Engineering a nanobody against a Shewanella DUF1801 protein

The surface covered in this example is a largely helical patch on a DUF1801 domain-containing protein from Shewanella. One helix offers small and aliphatic side chains, a second helical stretch offers polar and charged ones, and the ends of the chain lie at the margins. All structures and binding effects described here come from computation, and none has been measured at the bench.

Target sequence: MKAELSPEIAERIKEYPPAARDRLKFLLVRITATALALGKESVTQALKWGEPSFVVSGGTPVRFGWNPSFPDSVFLYVHCSSRIIDTLREVTPGLTTLHGNRAIELPINLPWPESDIDTFLTLALDYHQRKHLPLLGL

Starting nanobody: QVQLQESGGGLVQAGGSLRLSCAASGTISSVGFTGWYRQAPGKEREFVATIFHNGLTRYADSVKGRFTISRDNAKNTVYLQMNSLKPEDTAVYYCAVVRLTDTYILYWGQGTQVTVSS

Structure prediction before any mutation:
Amino acid sequence: MKAELSPEIAERIKEYPPAARDRLKFLLVRITATALALGKESVTQALKWGEPSFVVSGGTPVRFGWNPSFPDSVFLYVHCSSRIIDTLREVTPGLTTLHGNRAIELPINLPWPESDIDTFLTLALDYHQRKHLPLLGL
Amino acid sequence: QVQLQESGGGLVQAGGSLRLSCAASGTISSVGFTGWYRQAPGKEREFVATIFHNGLTRYADSVKGRFTISRDNAKNTVYLQMNSLKPEDTAVYYCAVVRLTDTYILYWGQGTQVTVSS
């Protein structure tokens, strides 16, 4: 399993600044590693509403967003009904900027809290086995 | 750059228990997760269990409730406690470690045989 952007996504993100493209590549490495750790065979890559989207069998999609209105941030999105963001509020102190029930905001040019990112990815990629558990099984 | 040594395999009666160990050495900073995989004769290697750096665990459905993965950070060793063993658990068990850098690097152990007789 390669941590390599699909041609469709690679073309789309040419409009992103280089720093945002680097953050997407960093995220894809961790998505791919998490998928392997969960025994998944592949990561499905697509554009959803013009944004890179990543999903594995038994998971819920993770979308990546960059917006010129917030040039110093990237956003990671999940389905609003997933309870992932509310769970992260309880268990991941390093994720300090969480929006509503669907988004994580991360700085484009500062270190990310890697362990908390991996916790988020575990919840998203293993979602359907966790969705009925308190705190999604944490 | 990471070296893995499995131990603890062997022959055991159905219903019995074994504990596998995976000792890691070398460049072990930036390890993202450690896992156990198995390969039965004529089958593809399949996922068994993982422990992430942050302590989260994940199990294949076929082993849930019977197997427990754990970690001793002082010894750089990950364990797989296998209880209520079945003949279907017979396989070579491999430890795997992933280091996370600007890519991921997967390291495999040499494997340890587990044979469960009926």

Residues are numbered sequentially along each chain, without an antibody numbering scheme. At the outset, the nanobody's CDR1, CDR3 and framework meet the target helix around Ala33, Leu36 and Ala37, while CDR2 reaches across to the target's Thr119 and Asp126. Mutations are always in the nanobody. Each mutant is compared with the parent, the best design so far, and its mutations are carried forward only if it becomes the new parent.

The first mutant is L106Y, at a CDR3 leucine that rests against the target's Leu36. Computed binding goes down, and the mutant cannot be placed reliably on the target. A larger, more polar ring probably fits this leucine-to-leucine contact less well.

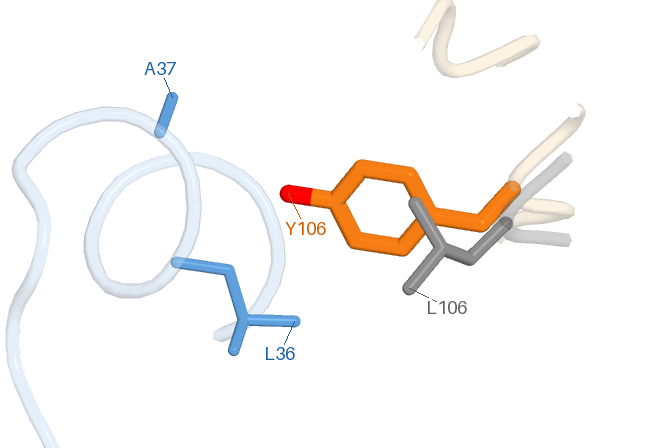
L106Y beside target Leu36 and Ala37, with the old side chain gray, the new one orange and target residues blue. Each close-up shows one of several predicted models, with close polar atoms joined by dashes; the text follows the consensus of the predictions, so the two can differ.

R58D+L100H+D102K alters CDR2 and CDR3. Arg58 lies against target Leu38 and forms a salt bridge with Asp126, despite the like charge of Lys40 nearby. Leu100 contacts target Arg30, and Asp102 grazes Val29. Computed binding falls sharply, leaving no dependable model of the complex. Placing an acid opposite Asp126 is a plausible cause, although the other mutations may contribute.

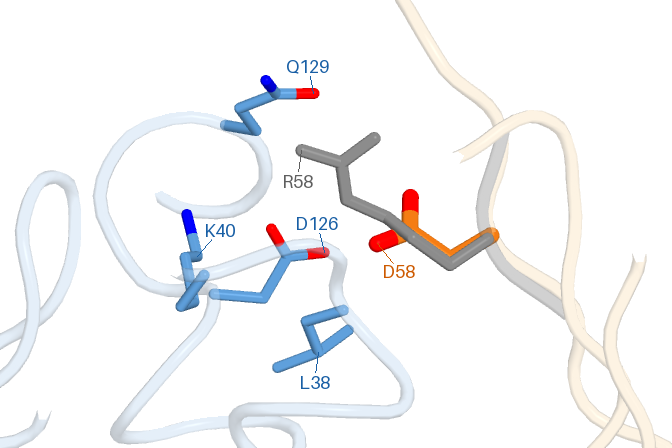
R58D, overlaid on the parent's pose, with target Leu38, Lys40, Asp126 and Gln129.

T50R replaces a CDR2 threonine that sits against target Ala37 and hydrogen bonds to its backbone. The result is a large drop in computed binding, with no settled orientation. Threonine works at short range, and a long, charged arginine probably can neither fit here nor preserve the bond.

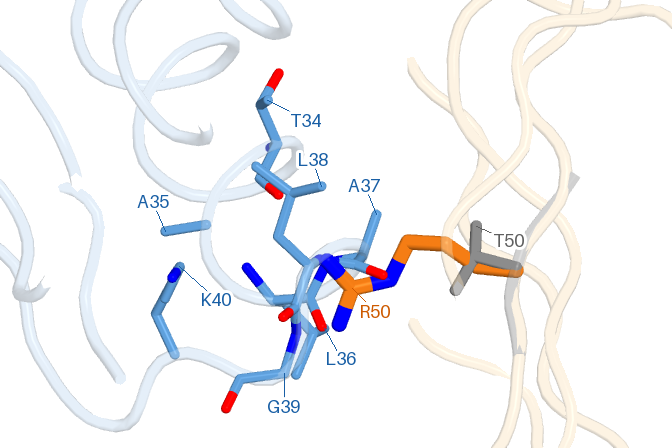
T50R, overlaid on the parent's pose, against the target from Thr34 to Lys40.

T50D+N54R+T101F changes the same threonine, along with CDR2's Asn54, which hydrogen bonds to target Thr119, and CDR3's Thr101, which only brushes Val29. Computed binding goes far down and the placement becomes uncertain. Both hydrogen bonds are at risk, so no single mutation can be blamed.

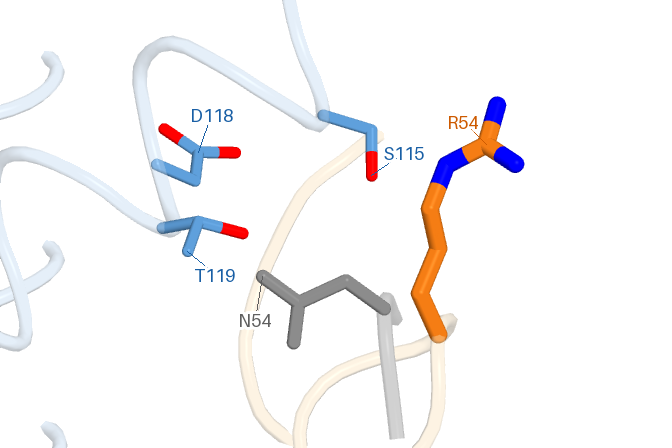
N54R, overlaid on the parent's pose, near target Ser115, Asp118 and Thr119.

In F52L, the residue replaced is a CDR2 phenylalanine lying across the target's Thr34, Ala37 and Leu38. Computed binding goes up, and this mutant becomes the parent. Of those partners, Leu52 keeps only Ala37, so added contact does not explain the gain. A smaller side chain may let the surrounding residues settle more comfortably.

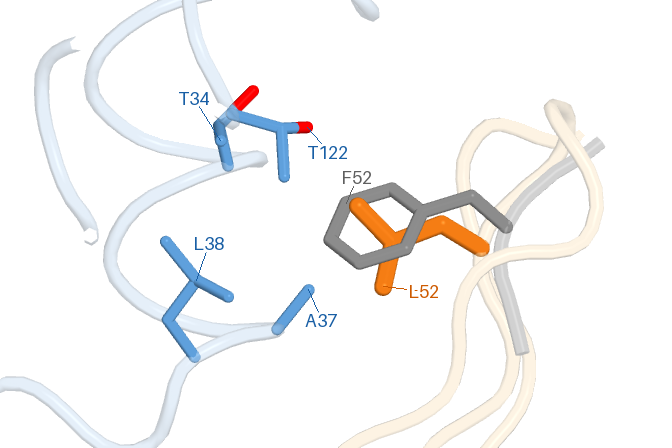
F52L with target Thr34, Ala37, Leu38 and Thr122.

N54E+T101E+T103N replaces Asn54, the partner of target Thr119, and two CDR3 threonines at the fringe of target Val29. Computed binding drops steeply, and no trustworthy complex emerges. Glutamate at 54 might disrupt the hydrogen bond and be repelled by the target's Asp118, though its effect is not isolated.

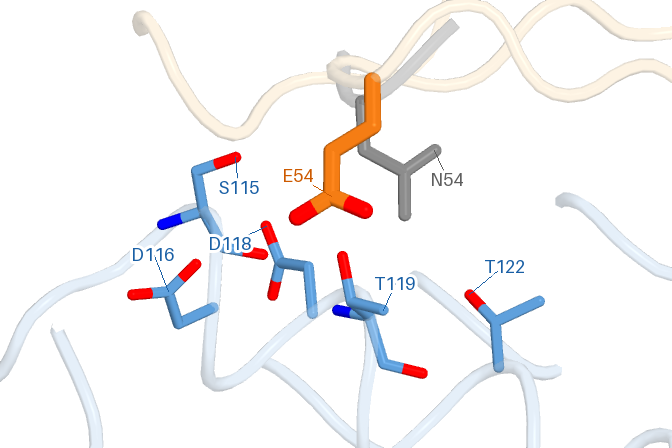
N54E, overlaid on the parent's pose, among target Ser115, Asp116, Asp118 and Thr119.

N54Y+D102F+T103V again exchanges the asparagine bonded to target Thr119, now with two residues that skim Val29. The loss in computed binding is large, and the nanobody's position is unresolved. Tyrosine may be too bulky to stand in for asparagine, and the greasier CDR3 evidently offers no rescue.

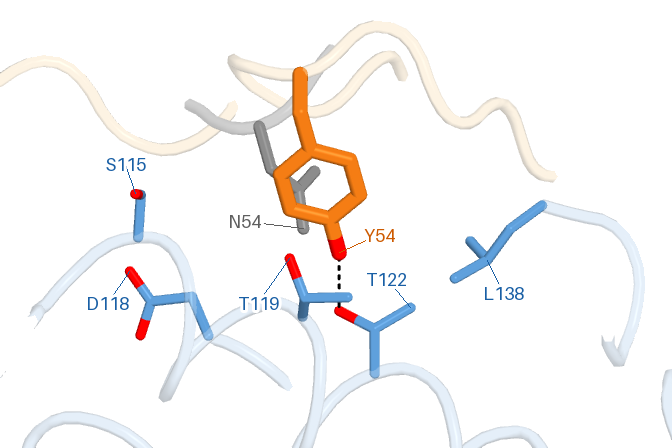
N54Y near target Ser115, Asp118, Thr119 and Leu138.

T50A+N54Q+L56R lies wholly in CDR2. Thr50 and Asn54 hydrogen bond to the target's Ala37 and Thr119, while Leu56 nestles against its Thr122 and Leu138. Down goes computed binding, by a wide margin and without a credible docking. Alanine lacks the hydroxyl, glutamine moves the amide outward, and arginine brings charge to a nonpolar contact; any of these could matter.

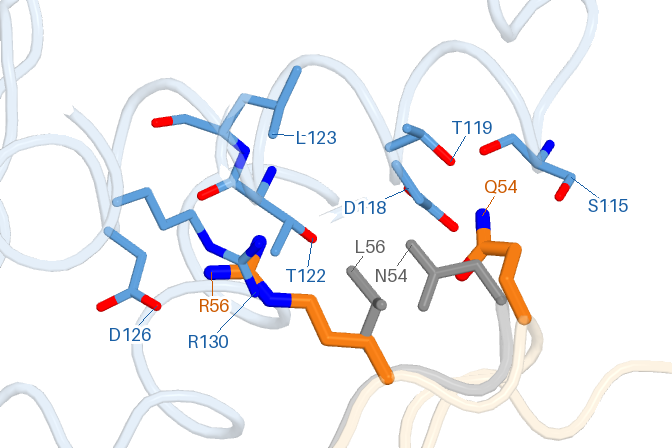
N54Q and L56R, overlaid on the parent's pose, with target Thr119, Thr122, Asp126 and Arg130.

The next mutant is L52T+T103D+Y104M. Leu52 touches target Ala37, and Thr103 is marginal to Val29. Tyr104, in CDR3, hydrogen bonds to the backbone of target Met1 and lies against Ala3, Thr32 and Leu36. Computed binding declines heavily, with no clear arrangement of the partners. Methionine has neither tyrosine's flat ring nor its hydroxyl, which may account for part of the loss.

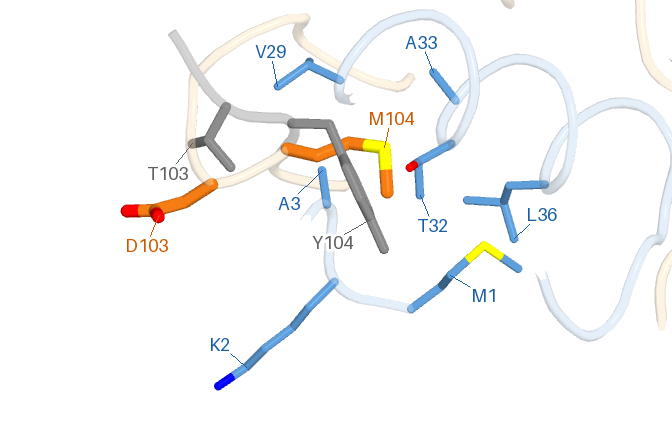
Y104M and T103D with target Met1, Ala3, Val29, Thr32 and Leu36.

L52H+T103I+Y104I varies the same positions, which face the target's Ala37, Val29 and N-terminus respectively. Computed binding goes down a long way, and the predicted placement is unreliable. Isoleucine cannot supply a side-chain hydrogen bond at 104, but this mutant does not reveal what each mutation does alone.

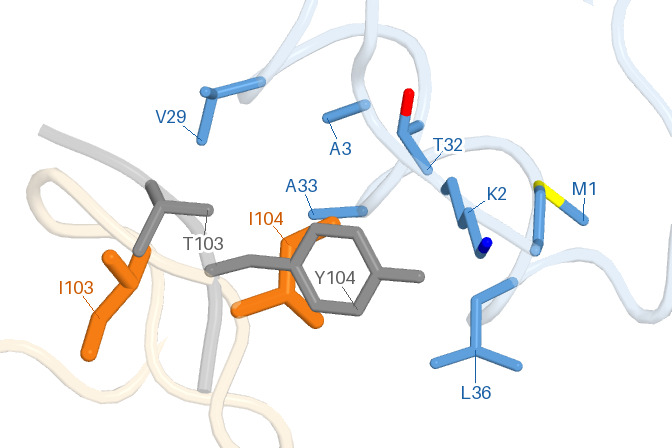
Y104I and T103I with target Met1, Ala3, Val29, Thr32 and Leu36.

R58K+T103L+Y104H pairs changes at the peripheral Thr103 and the well-connected Tyr104 with one at Arg58, which in this parent hydrogen bonds to target Gln129 as well as bridging to Asp126. Computed binding is much lower, and no convincing complex forms in the model. Since lysine preserves the charge, suspicion falls more on CDR3, where histidine lacks tyrosine's reach.

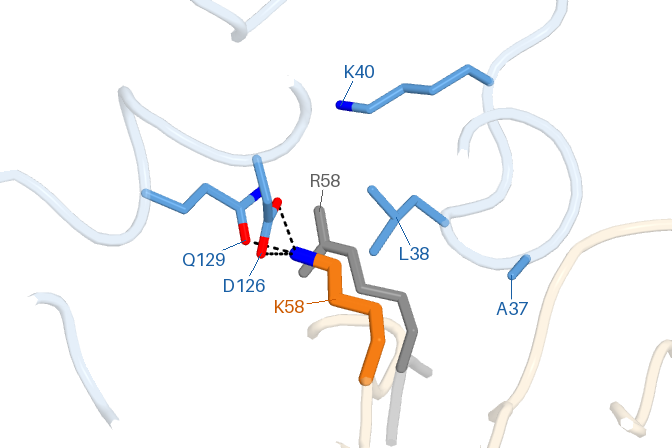
R58K with target Leu38, Lys40, Asp126 and Gln129.

N54S changes only the asparagine that hydrogen bonds to target Thr119. Computed binding goes down, and the orientation is left in doubt. Serine is polar too, but may be too short to make the bond. Together with the longer and bulkier replacements already tried, this suggests that asparagine's particular geometry matters.

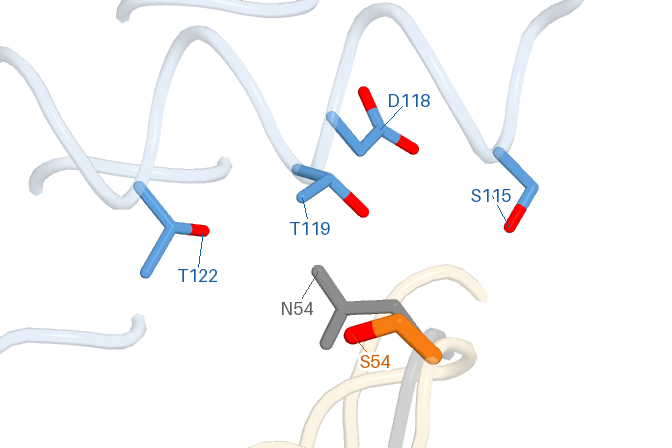
N54S near target Ser115, Asp118, Thr119 and Thr122.

T50M+T103W+Y104N replaces the residues bonded to the backbone of target Ala37 and Met1, plus the threonine bordering Val29. A steep fall in computed binding follows, again without a well-defined complex. Disturbing both backbone bonds is a likely cost, and the bulky tryptophan may add to it.

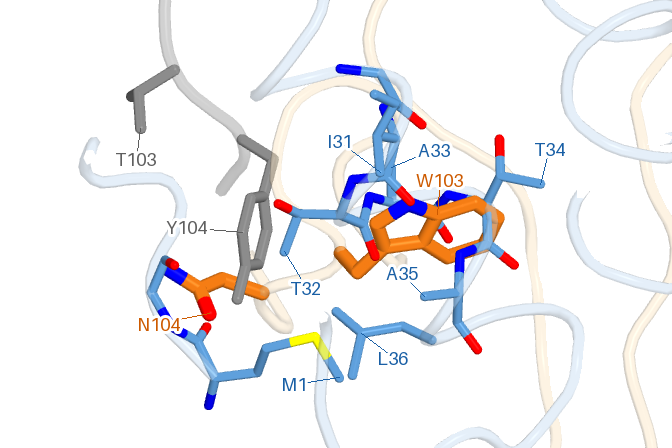
Y104N and T103W, overlaid on the parent's pose, with target Met1, Lys2, Thr32, Ala33 and Leu36.

R58K+V98I+L100I exchanges the arginine paired with target Asp126 and two CDR3 residues: Val98, which hardly reaches target Ala33, and Leu100, which now rests on it. Computed binding goes up greatly, and this mutant becomes the parent. Lys58 retains the salt bridge and the bond to Gln129. Ile98 meets the target's Leu36 and Ala37, and Ile100 spans its Arg30 and Ala33. Elsewhere, the backbone of nanobody Thr57 bonds to target Arg130 and Tyr104 regains target Ala33, while Leu52 leaves target Ala37. Fuller nonpolar coverage of the helix is a reasonable explanation, though the credit belongs to the set. Lysine at 58 is clearly tolerated in this company.

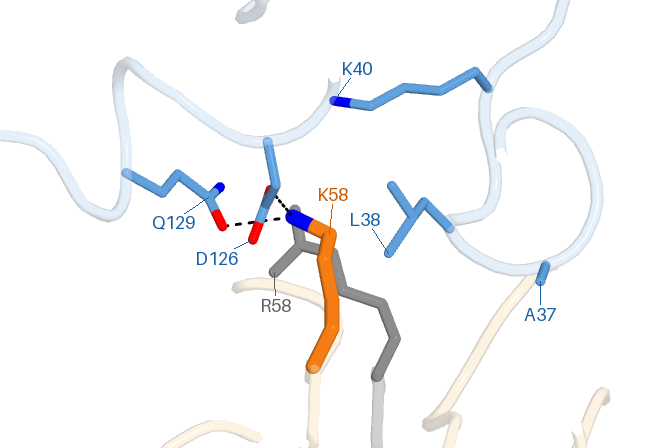
R58K beside target Ala37, Leu38, Lys40, Asp126 and Gln129.

T34M+H53P+L56I comes next. The nanobody's Thr34, in CDR1, has no steady contact with the target. Its His53 just brushes target Ser115, and Leu56 lies against target Thr122, Arg130 and Leu138. Computed binding rises, making this the new parent. Neither Met34 nor Pro53 holds a steady contact, and Ile56 now meets target Thr119 and Leu138. Ile98 gains target Ala33, while Leu52 loses a contact with Thr122. These shifts do not clearly explain the gain; proline may stiffen CDR2 in a useful shape.

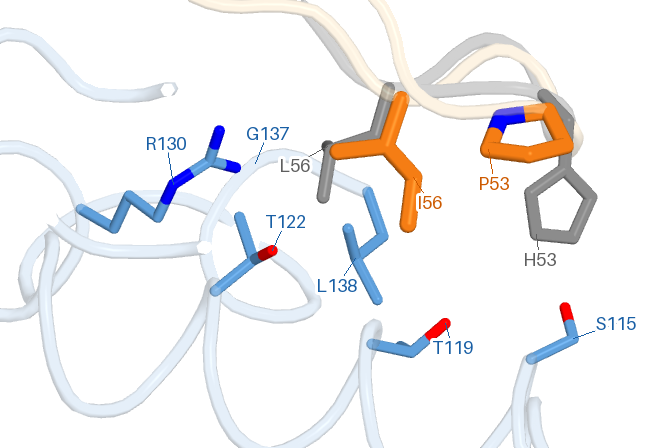
L56I and H53P with target Ser115, Thr119, Thr122, Arg130 and Leu138.

F33Y adds a hydroxyl to the CDR1 ring that lies on the target's Thr34 and Ala37. Computed binding is essentially unchanged, and the parent is retained. Tyr33 does hydrogen bond to target Thr34 and extends to Ala33 and Asp118, while nanobody Thr50 picks up target Leu38. The new bond may merely repay the cost of drawing a hydroxyl out of water.

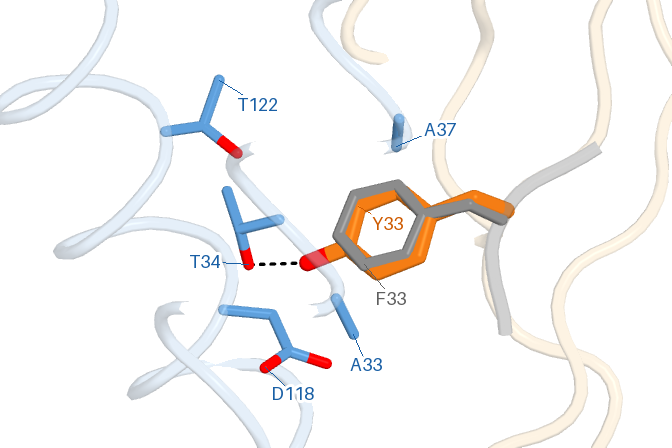
F33Y with target Ala33, Thr34, Ala37 and Asp118.

L52H, on its own, replaces a leucine that by now sits against target Asp118. Computed binding goes up, and the mutation is kept. His52 maintains that contact and adds a hydrogen bond to Asp118, while Thr50 gains target Leu38 and Ile56 gains Thr122. A compact polar ring probably suits a carboxylate neighbor better than leucine does. The earlier loss with L52H may therefore reflect its companion mutations or the different parent.

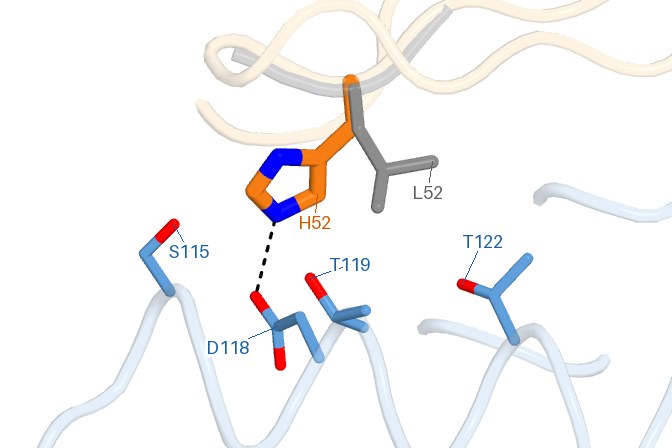
L52H with target Ser115, Asp118, Thr119 and Thr122.

This mutant is the best design overall, with computed binding far above that of the start and a confidently modelled interface. Relative to the starting nanobody, it carries T34M+F52H+H53P+L56I+R58K+V98I+L100I.

Final nanobody: QVQLQESGGGLVQAGGSLRLSCAASGTISSVGFMGWYRQAPGKEREFVATIHPNGITKYADSVKGRFTISRDNAKNTVYLQMNSLKPEDTAVYYCAVIRITDTYILYWGQGTQVTVSS

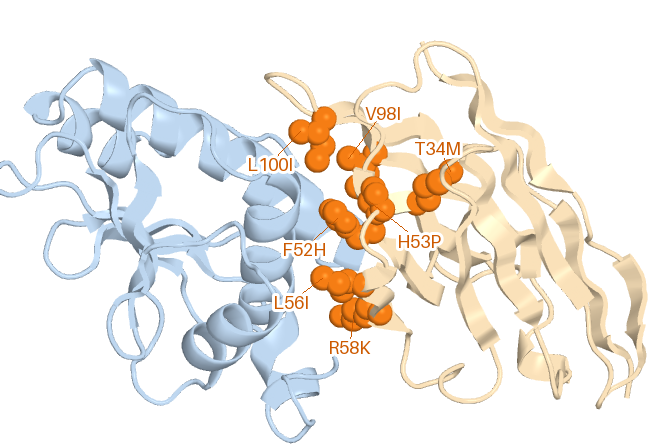
The whole final complex, with the target pale blue, the nanobody pale orange and side chains that differ from the start as orange spheres.

On the target helix bearing Ala33, Leu36, Ala37 and Leu38, the predictions favor close nonpolar cover: aromatic rings at nanobody positions 33 and 47, isoleucines at 98 and 100, and leucine at 106. The nanobody's Tyr37, Thr50 and Tyr104 add hydrogen bonds to the target backbone at Leu36, Ala37 and Met1. On the polar side, the predictions favor His52 opposite target Asp118, Asn54 bonded to target Ser115 and Thr119, an aliphatic residue at 56 beside target Leu138, and a positive charge at 58 for target Asp126.

They disfavor arginine at 50, serine at 54 and tyrosine at 106, each tested alone, and leucine is preferred to phenylalanine at 52. Every mutant that replaces Thr50, Asn54 or Tyr104 has lower computed binding, so these residues are best preserved, although Tyr104 is never changed apart from Thr103. Reversing the charge at 58 also looks unwise, on evidence from a combined mutant. The predicted gains come from keeping these contacts and refining the residues around them.